Antibody Fv design against a bacterial DUF4258 domain-containing protein

An aspartate on a strand of the target, a bacterial DUF4258 domain-containing protein, lay against the heavy chain of the starting antibody, in an acidic stretch with a glutamate two residues away on either side. All structures and outcomes here were computed, with the effect of each change inferred from a predicted interface and never measured.

Target sequence: MVHRFTEHALRVLEERNILREWVELTIAEPDYEETKPDGTRHYIRSIEAYGSRYLRVVVNERSEPPKIVTVFFDRRVSRRSR

Starting design: VH: QVQLQQSDAELVKPGASVKISCKASGYDFTSYMMHWAKQKPEQGLEWIGYINPENDSIKYNEKFKGKATLTADKSSSTAYMQLNSLTSEDSAVYFCKRAAFNHWGQGTTLTVSS VL: DIQMTQSPASLSVSVGETVTITCRASENINSSLAWYQQKQGKSPQLLVYAADNRADGVPSRFSGSGSGTQYSLKINSLQSEDFGSYYCQHSYGGTRTFGGGTRLEIK

Structure prediction before any mutation:
Amino acid sequence: MVHRFTEHALRVLEERNILREWVELTIAEPDYEETKPDGTRHYIRSIEAYGSRYLRVVVNERSEPPKIVTVFFDRRVSRRSR
Amino acid sequence: QVQLQQSDAELVKPGASVKISCKASGYDFTSYMMHWAKQKPEQGLEWIGYINPENDSIKYNEKFKGKATLTADKSSSTAYMQLNSLTSEDSAVYFCKRAAFNHWGQGTTLTVSS
Amino acid sequence: DIQMTQSPASLSVSVGETVTITCRASENINSSLAWYQQKQGKSPQLLVYAADNRADGVPSRFSGSGSGTQYSLKINSLQSEDFGSYYCQHSYGGTRTFGGGTRLEIK
């Protein structure tokens, strides 16, 4: 899979101990996906290895290669599912 | 474990509508999107669209807008696809598939015959 | 709309041979490509995701490769259980399109 991480996204991965493999799996096999009004693609997946919390990966697909703009655990997804 | 049980085969007349069901068990129904696909024996697979059962947001393949309507019922953990204005071109096997991992329904055969 | 061109449409081969199936996208799909196997009368089963990652439980004789617009599925040392149909599918940009399929038959 060919995605470029922004410097911000790389710092977040390190600061939050988010594994690169979690990000790649989330893009490849998401539980949910959506396109936001700003044109970014959002991929969402529960990460079993991290308490089944939902990882949101935000991708700018207008660039070549697409850029991973940011990554974070989205607590709102957990609240919506109950 | 995870199971997607689809409704039985249908034989219908042209111009009718049909509603195919996909009952989910073994997981939290609202935690994953549900996809639908069409397969004709000699033409392979076509993606129809997906629905988010949590909030009912939907994305359709443009070819199926107006033909297919996707819905989800949280209380019964069942996804539905309604096909309208049936013609012989709609005769196919239809599959539901859960997002993430490899979870497919068994298929529902639709035969549209005059 | 991104079209997927899959070849060959059918292939007759013997057990033990090596098979390559190809898929060409009309635009760059950035390795957002899956391969499915389907046995007659069954639902499709995922073999490869993201161009070159084998799904859990898939034998190592299956391998995916490619990037950009050109992708391949290779089956080394074909086994009798490998006969059936194979489909590529892109998932780029939130839509999905399948290739036309390849029927793999015993010679």
């Amino acid at each position: 899979m060919v995605h470029r991480f922004t410097e911000h996204a790389l710092r977040v991965l390190e600061e939050r101990n988010i594994l690169r493999e979690w990000v790649e799996l989330t893009i490849a096999e998401p539980d949910y996906e959506e396109t936001k009004p700003d044109g970014t693609r959002h991929y969402i997946r529960s990460i079993e290895a991290y308490g089944s919390r939902y990882l949101r990966v935000v991708v700018n697909e207008r660039s070549e290669p697409p850029k991973i703009v940011t990554v974070f655990f989205d607590r709102r997804v957990s609240r919506r599912s109950r | 474990q995870v199971q997607l049980q689809q409704s039985d085969a249908e034989l219908v007349k042209p111009g009718a509508s049909v509603k195919i069901s996909c009952k989910a068990s073994g997981y939290d129904f609202t935690s994953y999107m549900m996809h639908w696909a069409k397969q004709k024996p000699e033409q392979g697979l076509e993606w129809i669209g997906y629905i988010n059962p949590e909030n009912d947001s939907i994305k359709y393949n443009e070819k199926f807008k107006g033909k297919a309507t996707l819905t989800a019922d949280k209380s019964s953990s069942t996804a539905y696809m309604q096909l309208n204005s049936l013609t012989s071109e709609d005769s196919a096997v239809y599959f539901c598939k859960r997002a993430a991992f490899n979870h497919w329904g068994q298929g529902t055969t639709l035969t549209v015959s005059s | 709309d991104i079209q997927m061109t899959q070849s060959p449409a059918s292939l007759s081969v013997s057990v033990g041979e090596t098979v390559t199936i190809t898929c060409r996208a009309s635009e760059n799909i950035n390795s957002s490509l899956a391969w499915y196997q389907q046995k007659q009368g069954k639902s499709p089963q995922l073999l490869v995701y993201a161009a070159d990652n084998r799904a859990d439980g898939v034998p190592s004789r299956f391998s995916g490769s490619g990037s950009g617009t050109q992708y391949s599925l290779k089956i080394n040392s074909l086994q009798s259980e490998d006969f059936g149909s194979y489909y590529c599918q892109h998932s780029y940009g939130g839509t999905r399109t399948f290739g036309g399929g390849t029927r793999l038959e015993i010679k």

Numbering is sequential along each chain. Antibody residues are labelled heavy or light.

The aspartate was target Asp31. Heavy Tyr32 and Ala99 rested against it, and heavy Met33 formed a backbone-to-backbone hydrogen bond with it. Of the flanking target glutamates, Glu29 hydrogen-bonded to the backbone of heavy Phe101, and Glu33 formed a salt bridge with light Arg96. The light chain also reached the target's N-terminus, a helix and the loop carrying Glu64 and Pro66.

Candidate 1. Heavy Y32L/light Y49K was computed to be highly unfavorable relative to the starting design. Heavy Tyr32 in CDR-H1 had lain against target Asp31, and light Tyr49, a framework residue, had covered target Leu25, Ala28 and Glu29. The variant could not be placed reliably on the target. Losing the broad aromatic faces may have removed useful packing, but the effects of the two changes could not be separated.

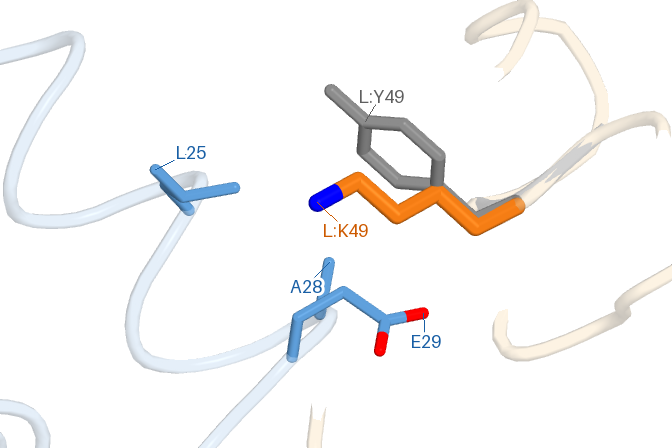
Light Y49K near target Leu25, Ala28 and Glu29, overlaid on the earlier pose, with the old side chain gray, the new one orange and target residues blue. The close-ups each come from a single predicted structure, whose polar contacts are dashed; the text goes by what most predictions agree on, which may be fewer bonds.

Candidate 2. Heavy F101Y/light G94F gave a large predicted loss. Heavy Phe101 in CDR-H3 had packed against target Arg45 while its backbone bonded to Glu29, and light Gly94 in CDR-L3 had only grazed target Glu33 and Arg41. No dependable binding arrangement emerged. Either the added hydroxyl or the ring replacing glycine could have been hard to accommodate.

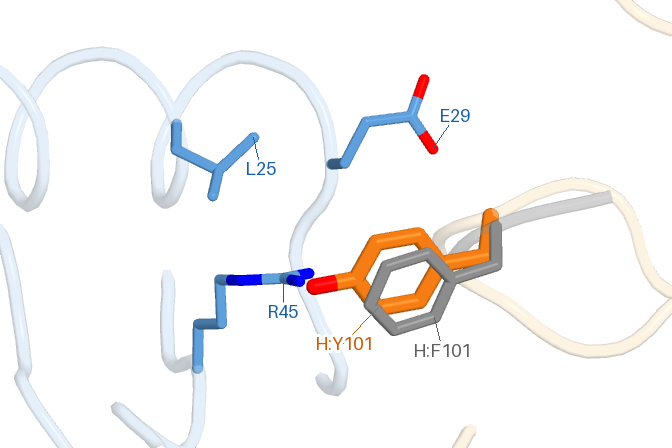
Heavy F101Y near target Leu25, Glu29 and Arg45, overlaid on the earlier pose.

Candidate 3. With heavy Y32R, the design was expected to be a stronger binder. The arginine kept the tyrosine's packing against target Asp31 and added a salt bridge to it. A positive side chain complements this acidic stretch, which plausibly explained the gain. This candidate became the running best.

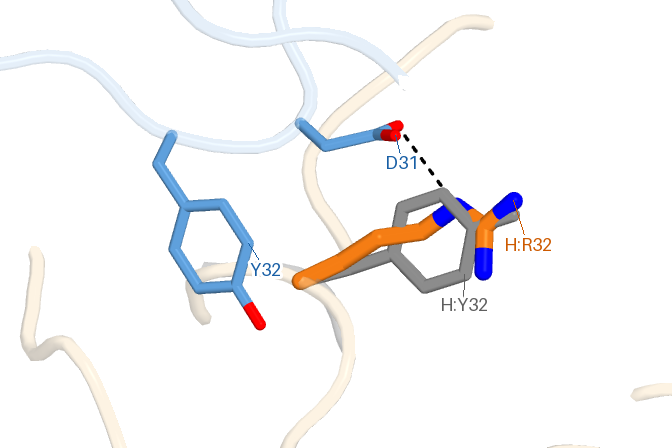
Heavy Y32R with target Asp31 and Tyr32.

Candidate 4. Heavy Y50F/light G93A was computed to be unfavorable and was dropped. Heavy Tyr50 in CDR-H2 had rested on target Glu33, whereas the phenylalanine made no consistent contact. Light Gly93 had brushed target Arg41 and Glu61, but the antibody now sat differently, with the alanine's backbone hydrogen-bonded to target Glu48. The original pose may have relied on the tyrosine hydroxyl, the glycine's flexibility or both.

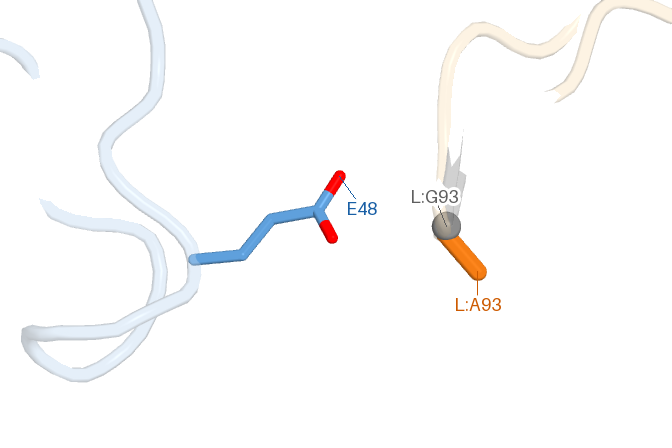
Light G93A near target Glu48, with the earlier binder overlaid on the new pose.

Candidate 5. A predicted loss followed from heavy A99V/light G94Y. The antibody took up another pose, in which heavy Val99 in CDR-H3 lay against target Glu29, where the alanine had met Asp31. Light Tyr94 only skimmed target Leu25 and Arg45, away from the glycine's former neighbors Glu33 and Arg41. Both changes added bulk, and either could have displaced the antibody.

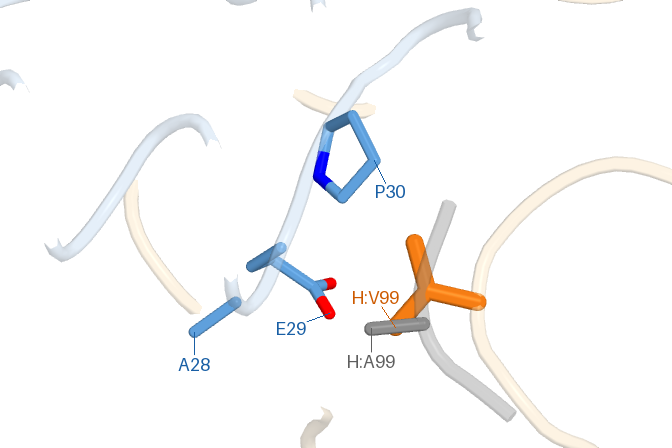
Heavy A99V near target Ala28, Glu29 and Pro30, with the earlier binder overlaid on the new pose.

Candidate 6. Heavy A99H was expected to be a much weaker binder than the running best. The alanine's methyl group had sat against target Asp31, and with histidine in its place the model settled on no reliable complex. The likely reading was that this spot had too little room for a ring.

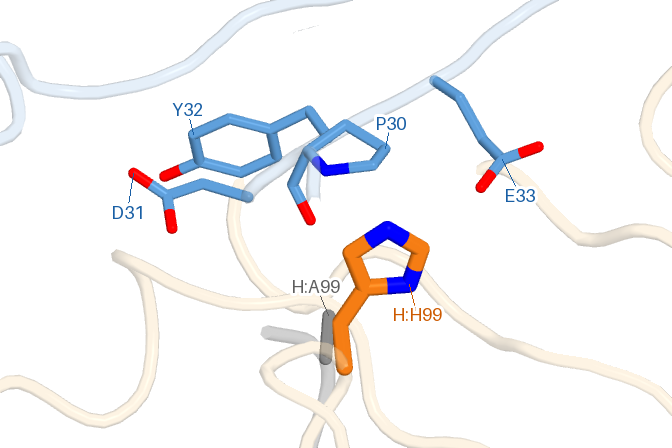
Heavy A99H near target Pro30, Asp31, Tyr32 and Glu33, overlaid on the earlier pose.

Candidate 7. Light Y92F produced a predicted gain. The tyrosine in CDR-L3 had made only glancing contact with target Glu61 and Pro66, while the phenylalanine packed against Pro66. Aromatic rings pair well with proline, and removing the hydroxyl may have let this one settle closer. The running best now carried heavy Y32R/light Y92F.

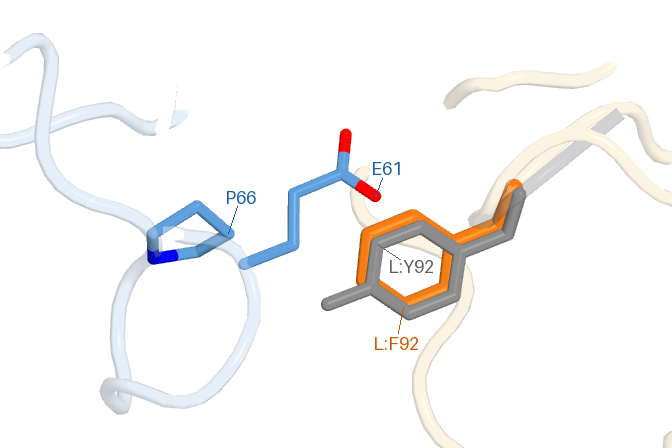
Light Y92F with target Glu61 and Pro66.

Candidate 8. Heavy A99N was computed to be strongly unfavorable. The asparagine stayed against target Asp31 and added hydrogen bonds to the backbone of Pro30 and Asp31. Elsewhere, however, heavy Phe101 lost its packing on target Glu29, and light Phe92 came off target Pro66. Fitting in the larger side chain appeared to cost more across the interface than the new bonds returned.

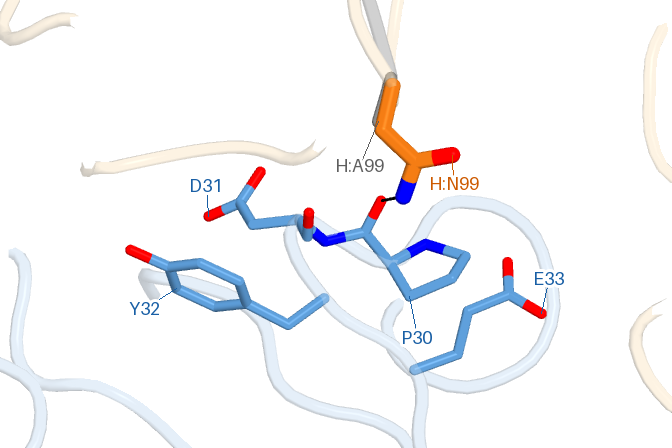
Heavy A99N with target Pro30, Asp31, Tyr32 and Glu33.

Candidate 9. Heavy E54D left predicted binding essentially unchanged. The glutamate in CDR-H2 had packed against target Arg80, near the C-terminus, and the shorter aspartate kept that contact and formed a salt bridge as well. An ion pair at the edge of an interface competes with water, which may be why it brought no clear benefit. The change was not kept.

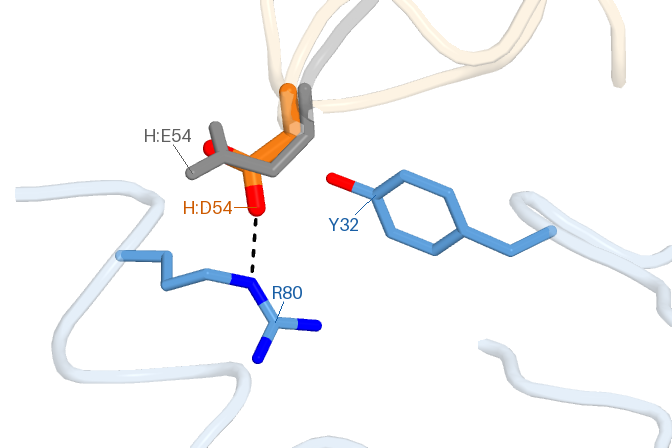
Heavy E54D with target Tyr32 and Arg80.

Candidate 10. For light G94E, the prediction was a weaker binder. Where the glycine had just reached target Glu33 and Arg41, the glutamate packed against Thr35 and Arg41 and hydrogen-bonded to Thr35. Meanwhile, light Ala50 lost contact with target Met1. The new side chain may have nudged the light chain out of place or restricted a loop that needed glycine.

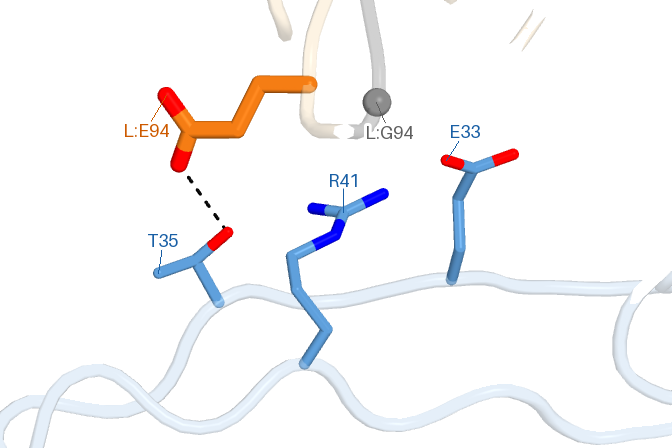
Light G94E with target Glu33, Thr35 and Arg41.

Candidate 11. Light G94R brought a large predicted loss. An arginine might in principle have paired with target Glu33 or been repelled by Arg41, but the variant yielded no trustworthy pose to inspect. Since both charges had now fared worse than glycine, size or backbone flexibility seemed a better explanation than charge alone.

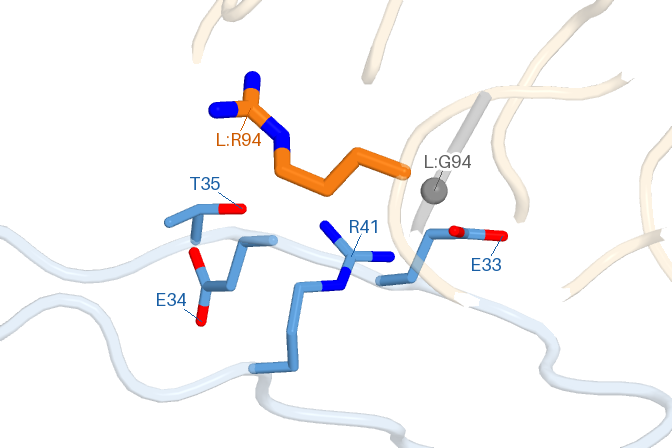
Light G94R near target Glu33, Glu34, Thr35 and Arg41, overlaid on the earlier pose.

Candidate 12. Heavy A100K was computed to be very unfavorable. The alanine in CDR-H3 had lightly touched target Glu29, Pro30, Asp31 and Arg45. In an altered pose, the lysine packed against Glu29 and Asp31 and formed a salt bridge with Asp31, but it also came close to the positive Arg45. That repulsion and the added length probably outweighed the ion pair.

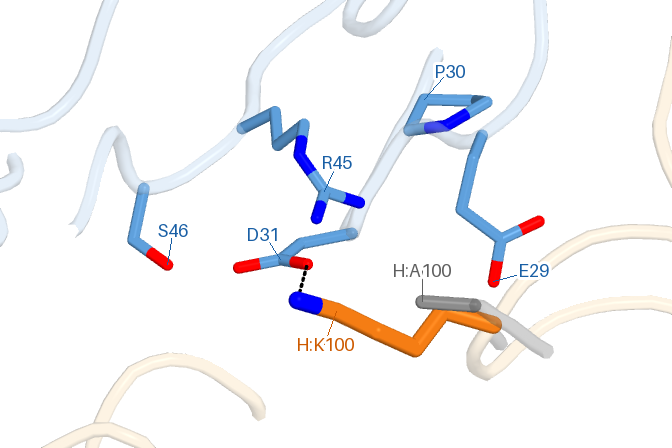
Heavy A100K with target Glu29, Pro30, Asp31, Arg45 and Ser46.

Candidate 13. Heavy A99V, this time alone, was expected to be a far weaker binder. The pose shifted, and the valine again met target Glu29 in place of Asp31. Heavy Phe101 lost both its packing and its backbone hydrogen bond with target Glu29, and heavy Glu54 left target Arg80. Together with the histidine and asparagine results, this suggested that even a modest increase in size at heavy position 99 disturbed the fit.

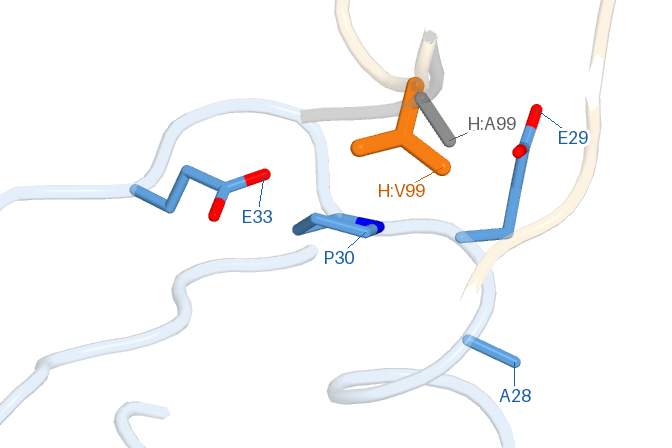
Heavy A99V near target Ala28, Glu29, Pro30 and Glu33, with the earlier binder overlaid on the new pose.

Candidate 14. Heavy R32H/light S32Y was computed to be favorable and became the running best. Heavy His32 still packed against target Asp31, though without the salt bridge. In CDR-L1, light Ser32 had scarcely reached target Met1, whereas the tyrosine lay against Met1, His3, Ile27 and Glu61 and hydrogen-bonded to His3 and Glu61. Light Tyr49 gained packing on target Ala28 and light Ala50 on target Glu24, and the backbone of light Gly93 bonded to target Glu61. Light Asn30 lost its hydrogen bond to the backbone of target Val2. The tyrosine's mix of nonpolar and polar contacts offered a plausible explanation, but neither change was tested alone, so the gain belonged to the pair.

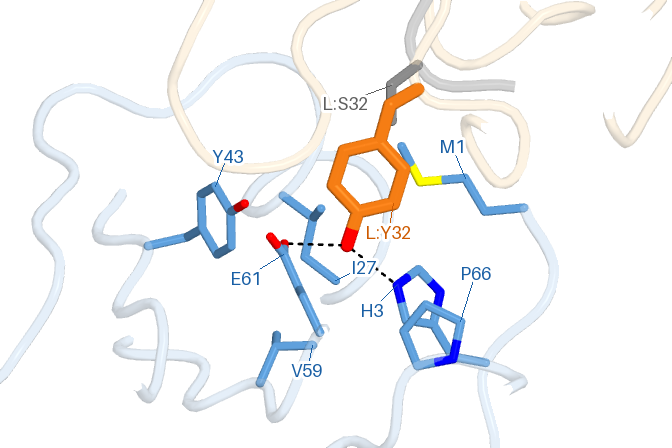
Light S32Y with target Met1, His3, Ile27, Tyr43, Val59, Glu61 and Pro66.

Candidate 15. Heavy M33E was computed to be about neutral and was not kept. The glutamate in CDR-H1 preserved the methionine's backbone bond with target Asp31 and its packing on target Tyr32. It traded packing on target Glu33 for a hydrogen bond to that residue's backbone, which brought the two negative charges close. Heavy Glu54 also gained a salt bridge with target Arg80. These effects may have cancelled, and the backbone pairing may have mattered more than the side chain.

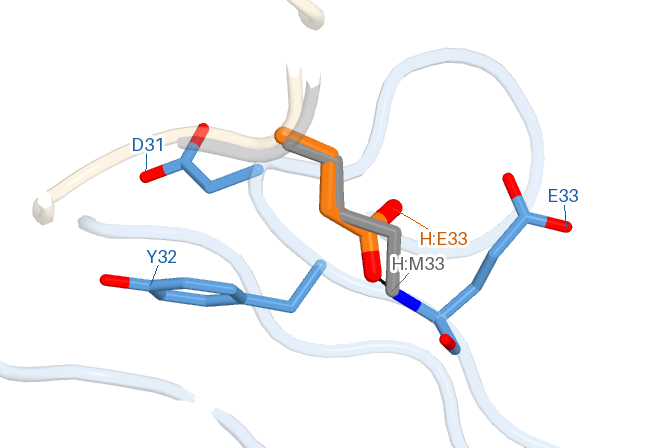
Heavy M33E with target Asp31, Tyr32 and Glu33.

Candidate 14 was the best design overall. It differed from the start by heavy Y32H/light S32Y/light Y92F, had a confidently modelled interface and was expected to be a much stronger binder.

Final design: VH: QVQLQQSDAELVKPGASVKISCKASGYDFTSHMMHWAKQKPEQGLEWIGYINPENDSIKYNEKFKGKATLTADKSSSTAYMQLNSLTSEDSAVYFCKRAAFNHWGQGTTLTVSS VL: DIQMTQSPASLSVSVGETVTITCRASENINSYLAWYQQKQGKSPQLLVYAADNRADGVPSRFSGSGSGTQYSLKINSLQSEDFGSYYCQHSFGGTRTFGGGTRLEIK

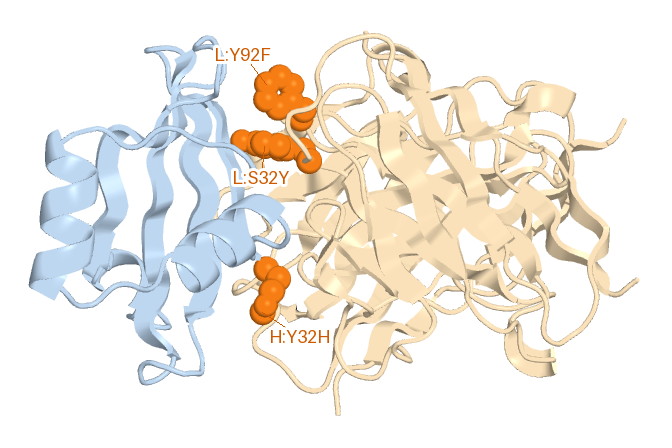
The final complex, with the target pale blue, the binder pale orange and the side chains that differ from the start as orange spheres.

Against this target, the predictions favored a heavy chain that followed the stretch from target Glu29 to Glu33 closely, held by backbone hydrogen bonds from heavy Thr30, Ser31, Met33 and Phe101. Next to target Asp31, heavy position 32 did better with arginine than with tyrosine, and histidine served there alongside light Tyr32. Heavy Tyr50 and light Arg96 continued to meet target Glu33. On the light chain, the best design used aromatic side chains: Phe92 against target Pro66, Tyr49 on the helix around target Leu25 and Ala28, and Tyr32 among target Met1, His3, Ile27 and Glu61.

The predictions also favored keeping heavy Ala99, heavy Ala100 and light Gly94 small. Every larger residue tried at those positions came with a predicted loss, even when it made a new hydrogen bond or salt bridge. A positive charge near target Arg45 looked best avoided, as did changes that moved the antibody out of its pose, while acidic replacements at heavy positions 33 and 54 offered no predicted advantage.